# Lecture Notes: Designing a Nanobody Against an HPt Domain

The target is an HPt domain-containing protein from Spirosoma; HPt domains relay phosphoryl groups in bacterial signalling. The structures and binding outcomes in these notes are all computed predictions, not laboratory measurements.

Target sequence: MTNVARELRVTGAGGGDPTERYQLLDIQFLTELYGDDKEYAACMLETFVDSVLPEFAVIHEQIQAQRWADVHPAIHKLRPTVLMVGLTHLEASLILLESLLFKQDQADRINAIWQDFYTTLQSQHPLLEAEWQRYLTTPNL

The site is mostly helical and poses a mixed chemical problem. Target residues F29, L33, M44, V52, L83 and M84 offer greasy surface, and Y34 and Y40 add aromatic rings. Around them sit the acids E32, D37 and E39, and the basic R79. A binder must cover the greasy part while giving the charges suitable partners.

The starting binder is a nanobody, numbered sequentially along the chain. Each round tests substitutions on the current lead, the best design so far.

Starting binder: DVQLQASGGGSVQAGGSLRLSCVASQNISDMLIVGWYRQVPGSQRERVALIIFDKARAAGSVEGRFTISRDNAKNSIYLQMNNLKPEDSAVYYCRAIASGDYWGQGTQVTVSS

Round 1. If F53Y and R57I, both in CDR2, are introduced into the binder, binding to the target is predicted to weaken greatly. F53 packs on target T47 and M84; Y53 reaches T47, S51, V52 and K77 instead. R57 forms salt bridges with target D37 and E39, while I57 touches only C43, and the pose shifts. Probably the lost charge pairing matters, since isoleucine cannot replace it. The lead is unchanged.

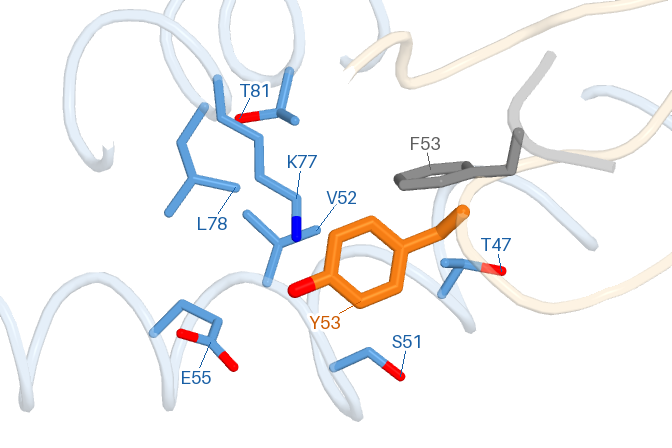
Close-up of F53Y near target residues T47, S51, V52 and K77, with the old side chain gray, the new one orange and the target's residues blue. Dashes in these pictures mark polar contacts in a single prediction; the text follows the consensus of the predictions, so the two can differ.

Round 2. Under the I52F and R57A variant, again in CDR2, interaction with the target is predicted to be strongly disfavoured. I52 packs on target L33, Y34, Y40 and M44; F52 turns to M44, T47, T81 and M84, and the backbone hydrogen bond to Y40 disappears. A57 keeps Y40 but not the acids. The larger ring may fit poorly where isoleucine sat, though the lost arginine could equally be to blame. The lead stands.

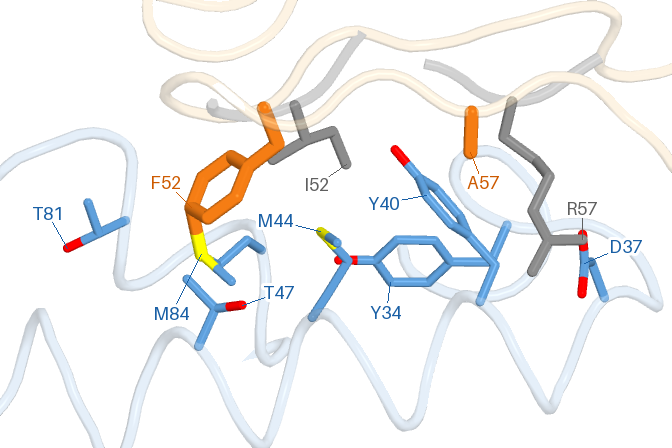
Close-up of I52F and R57A, with target residues including Y34, D37, Y40 and M84.

Round 3. With M31A and L32P (CDR1) and F53N (CDR2) in place, the binder is predicted to underperform the current lead. Residue 31 has no steady contact before or after. L32 packs on target P80 and T81, P32 on P80 alone. N53 makes only weak contact with T47 and M84, perhaps because a small polar side chain covers greasy surface poorly. The lead is retained.

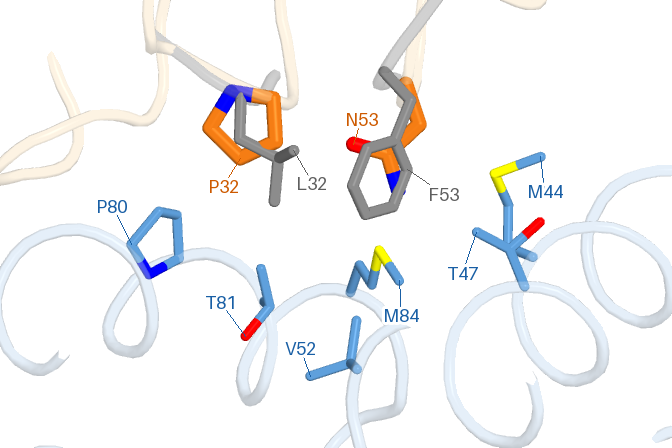
Close-up of F53N and L32P, with target residues including T47, P80, T81 and M84.

Round 4. Consider L32N and I33V in CDR1 with S99D in CDR3. Relative to the current lead, the predicted affinity is much lower. The lead's L32 packs on target P80 and T81, while I33 and S99 contribute little. The model finds no reliable placement for the variant, so its contacts cannot explain the result; a polar asparagine in a greasy spot is one plausible cause. The lead stays.

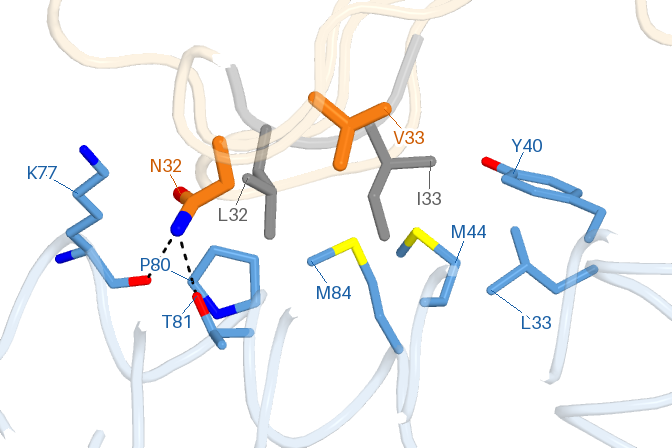
Close-up of L32N and I33V, with target residues including L33, P80, T81 and M84.

Round 5. Predicted affinity for the L50I, I51W and I52M variant, three neighbours in CDR2, goes down. I50 still packs on target L33 and Y40, and W51 touches Y40 as lightly as I51 does. M52 keeps Y34, Y40, M44 and its backbone hydrogen bond to Y40, losing only L33. Changes this small do not account for the drop. The lead is kept.

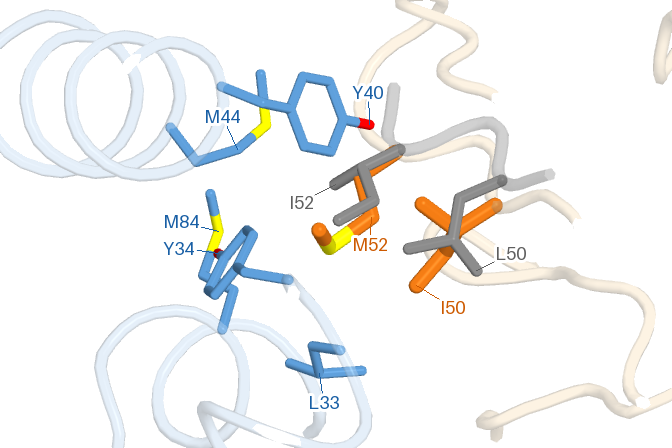
Close-up of I52M and L50I, with target residues including L33, Y34, Y40 and M44.

Round 6. For this binder, I51P (CDR2) with S99E (CDR3) is predicted to hinder binding. I51 only grazes target Y40, whereas P51 gains a backbone hydrogen bond to it. S99 lies lightly against R79, and E99 has no steady contact. The pose shifts, and L50 and I52 lose target L33 and Y34 respectively. That lost packing may outweigh the new bond. The lead holds.

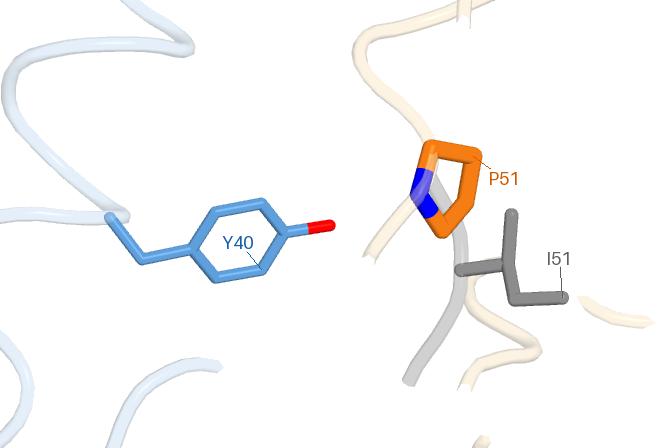
Close-up of I51P beside target residue Y40.

Round 7. If I52N and F53I (CDR2) and I97D (CDR3) are introduced into the binder, binding is predicted to weaken greatly. In the lead, I52 packs on target L33, Y34, Y40 and M44, F53 on T47 and M84, and I97 on F29. The variant has no dependable modelled pose. Placing polar N52 and charged D97 against greasy surface likely costs binding, but the shares cannot be separated. The lead remains.

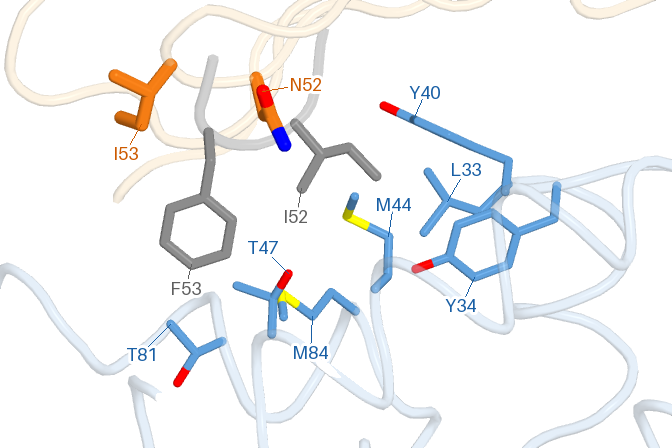
Close-up of I52N and F53I, the variant laid onto the earlier design's pose, with target residues including L33, Y40, M44 and M84.

Round 8. Under the L32Y (CDR1), R57E (CDR2) and S99D (CDR3) variant, interaction with the target is predicted to be strongly disfavoured. Y32 packs on target H76, K77 and P80, and D99 still touches R79 lightly. E57 keeps Y40, but where R57 pairs with D37 and E39, it now sits near D37 with the same negative charge. Repulsion there is a likely contributor. The lead stands.

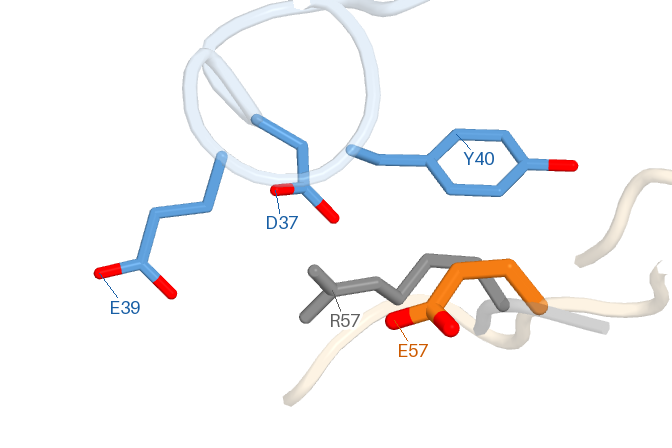
Close-up of R57E, with target residues D37, E39 and Y40.

Round 9. With I52M and R57N (CDR2) and R95L (CDR3) in place, the binder is predicted to fall far short of the current lead. Both arginines pair with target acids, R57 with D37 and E39 and R95 with E32; neither asparagine nor leucine carries a charge to do so. That loss may explain much of the result, although the variant's pose is too uncertain to read contacts from. The lead is unchanged.

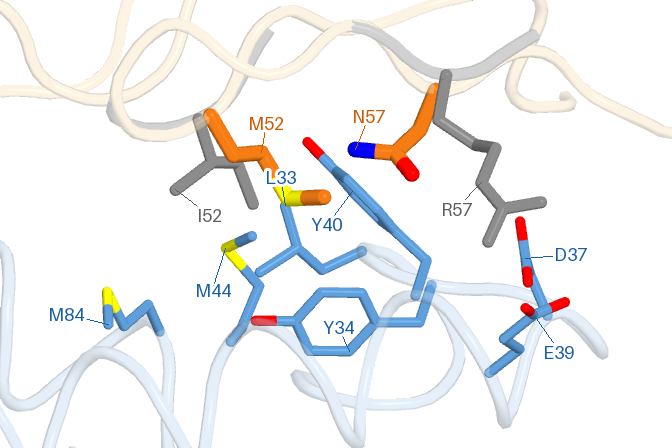
Close-up of I52M and R57N, the variant laid onto the earlier design's pose, with target residues including D37, E39, Y40 and M44.

Round 10. Consider L32M (CDR1) with L50Y and R57Y (CDR2). Relative to the current lead, the predicted affinity is lowered. M32 packs on target P80 and M84, and Y50 keeps Y40 but loses L33. Y57 packs on C43 and hydrogen-bonds to T47 and the C43 backbone, yet gives up the salt bridges to D37 and E39. With the pose shifted, these gains seemingly fail to compensate. The lead is kept.

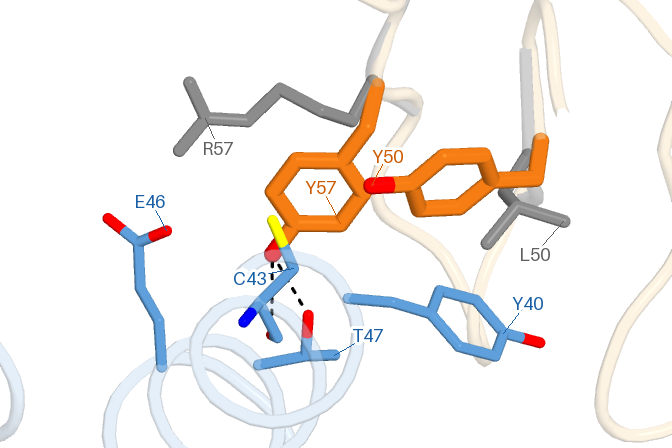
Close-up of R57Y and L50Y, the old binder laid onto the new pose, with target residues Y40, C43, E46 and T47.

Round 11. Predicted affinity for the L32V (CDR1), F53Y and K55I (CDR2) variant goes up. V32 still packs on target P80 and T81. Y53 packs on T47, S51, V52 and T81 and hydrogen-bonds to E55. K55 bonds to T47; I55 loses that but packs on Y40, C43 and M44, keeping the backbone bond to Y40. A greasy side chain plausibly suits that surface better than a charged one. All three substitutions enter the new lead.

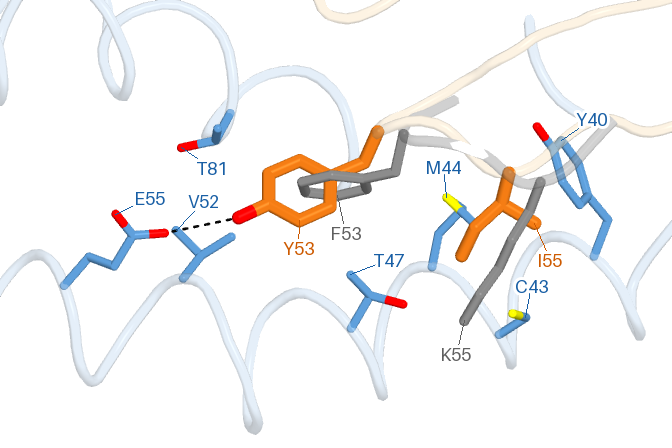
Close-up of F53Y and K55I, with target residues including Y40, C43, M44 and E55.

Round 12. For this binder, I33L (CDR1) with A56P (CDR2) is predicted to help binding. I33 packs on target L33, while L33 in the binder packs on target M84, which V32 and I97 now also reach. P56 grazes Y40 just as A56 does. Closer greasy packing around M84 may be the benefit, though the two changes are not tested apart. Both carry forward in the new lead.

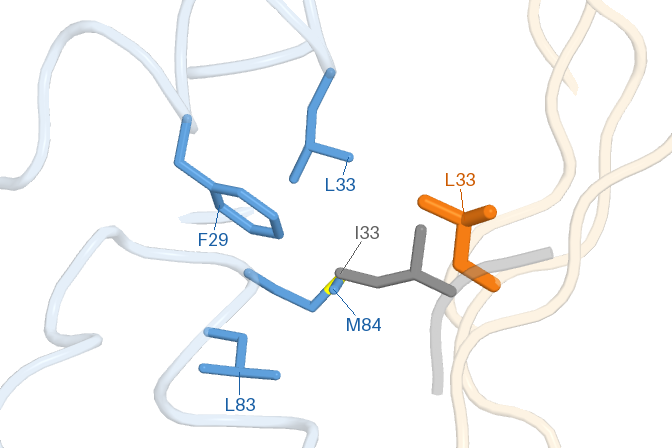
Close-up of I33L, with target residues F29, L33, L83 and M84.

Round 13. If V32P and L33I (CDR1) and Y53N (CDR2) are introduced into the binder, binding is predicted to weaken greatly. P32 keeps target P80 but loses M84, while I33 still packs on M84. Y53 packs on M44, T47, T81 and M84; N53 only brushes three of them. R57 also loses its salt bridge to E39. Asparagine's small, polar side chain probably leaves greasy surface uncovered. The lead stays.

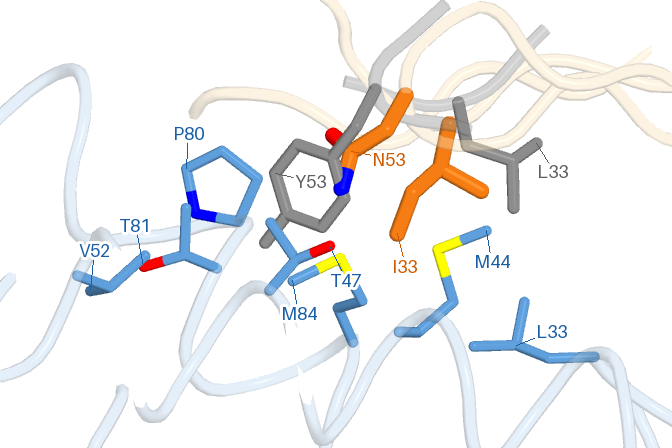
Close-up of Y53N and L33I, with target residues including M44, T47, T81 and M84.

Round 14. Under the L33I (CDR1) and R57K (CDR2) variant, interaction with the target is predicted to be strongly disfavoured. I33 moves from target M84 to L33, and V32 and I97 lose M84 too. K57 keeps Y40 and the salt bridge to D37, but not the one to E39. Both the thinner packing and the missing ion pair may contribute. The lead holds.

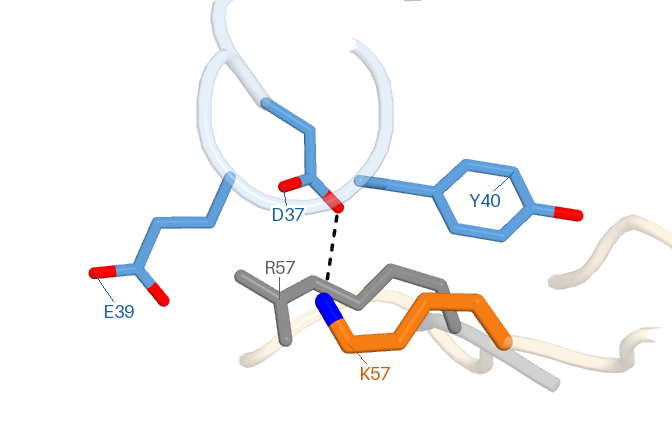
Close-up of R57K, with target residues D37, E39 and Y40.

Round 15. With I52A and D54G, both in CDR2, in place, the binder is predicted to roughly match the current lead. A52 keeps target Y40, M44 and the backbone bond to Y40, but its smaller side chain loses Y34 and M84. Residue 54 has no steady contact either way. R95 loses its salt bridge to E32, while R47 gains one to D37, a possible compensation. The lead is not replaced.

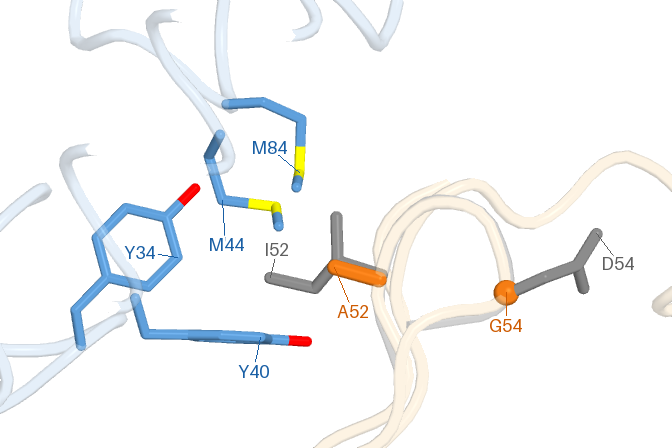
Close-up of I52A and D54G, with target residues Y34, Y40, M44 and M84.

Round 16. Consider V32I (CDR1) with L50Y (CDR2). Relative to the current lead, the predicted affinity is much lower. I32 packs on target P80 and M84 exactly as V32 does, and Y50 adds C43 to the Y40 contact. Still, the pose shifts, and I52 loses M84 while Y53 loses M44. The bulkier tyrosine may force this, but the contacts do not prove it. The lead remains.

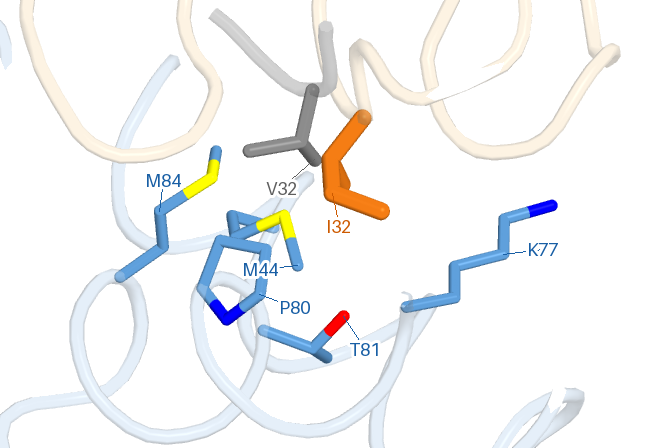
Close-up of V32I, with target residues including K77, P80, T81 and M84.

Round 17. Predicted affinity for the L50M and P56R (CDR2) and R95Y (CDR3) variant goes down sharply. M50 packs on target Y40 as L50 does, and R56 loses P56's slight touch there. R95 pairs with E32, whereas Y95 has no steady contact. An uncharged tyrosine cannot form that salt bridge, a reasonable partial explanation. The lead is retained.

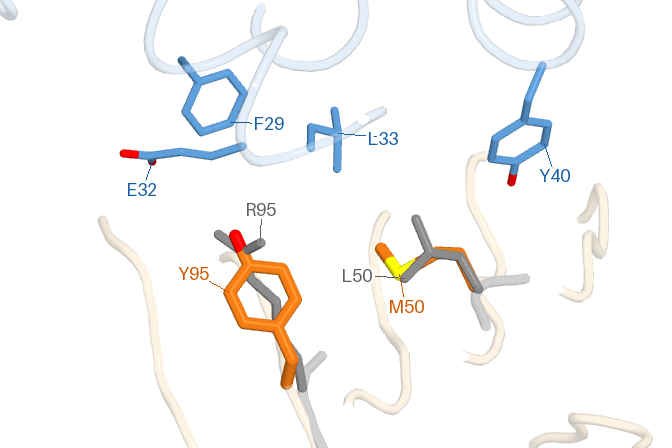
Close-up of L50M and R95Y, with target residues F29, E32, L33 and Y40.

Round 18. For this binder, V32Q (CDR1) with I52L and R57F (CDR2) is predicted to hinder binding severely. In the lead, V32 packs on target P80 and M84, I52 on Y34, Y40, M44 and M84, and R57 pairs with D37 and E39. No trustworthy pose emerges for the variant. Phenylalanine's lack of charge at 57 is a likely cost, alongside polar glutamine at 32. The lead stands.

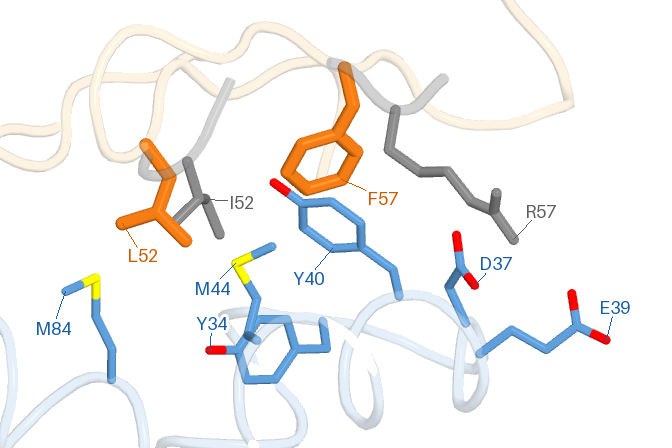
Close-up of I52L and R57F, with target residues including Y34, D37, E39 and Y40.

The overall best design is therefore the lead from round 12, carrying L32V, I33L, F53Y, K55I and A56P. It is predicted to bind better than the starting binder.

Final binder: DVQLQASGGGSVQAGGSLRLSCVASQNISDMVLVGWYRQVPGSQRERVALIIYDIPRAAGSVEGRFTISRDNAKNSIYLQMNNLKPEDSAVYYCRAIASGDYWGQGTQVTVSS

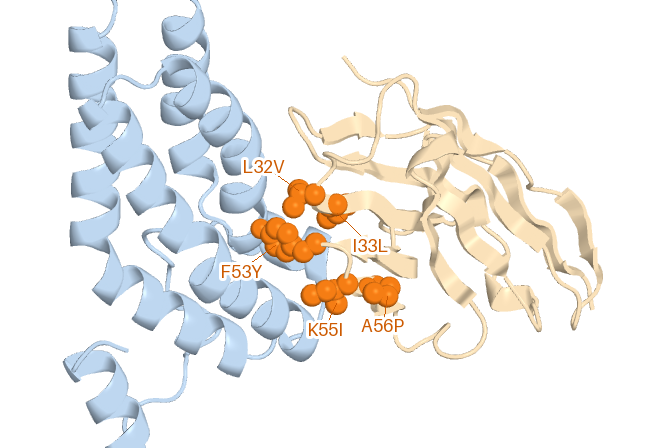
The whole final complex, with the target pale blue, the binder pale orange and the side chains that differ from the start shown as orange spheres.

What does this target want from a binder? Substitutions always arrive in groups, so every lesson is provisional. The predictions most consistently favor arginine at 57, facing target D37 and E39: all seven replacements tried there sit in losing variants, even lysine, which keeps the charge. Arginine at 95 opposite E32 also looks useful, but round 15 holds level without that salt bridge.

Near target P80 and M84, the predictions favor small-to-medium greasy side chains: valine at 32 and leucine at 33. Proline and polar residues at 32 appear only in losing variants. Leucine at 50 is the safe choice against Y40. At 52, isoleucine packs widely, yet alanine costs little in its one test, so bulk there may matter less than the contacts suggest.

Tyrosine at 53 suits the mixed surface around M44, T47, T81 and M84, although it also appears in the losing round 1; asparagine loses both times. Isoleucine at 55 fits Y40, C43 and M44, on the strength of one favorable group. The predictions advise against placing acids near D37 or trading greasy contacts for small polar side chains.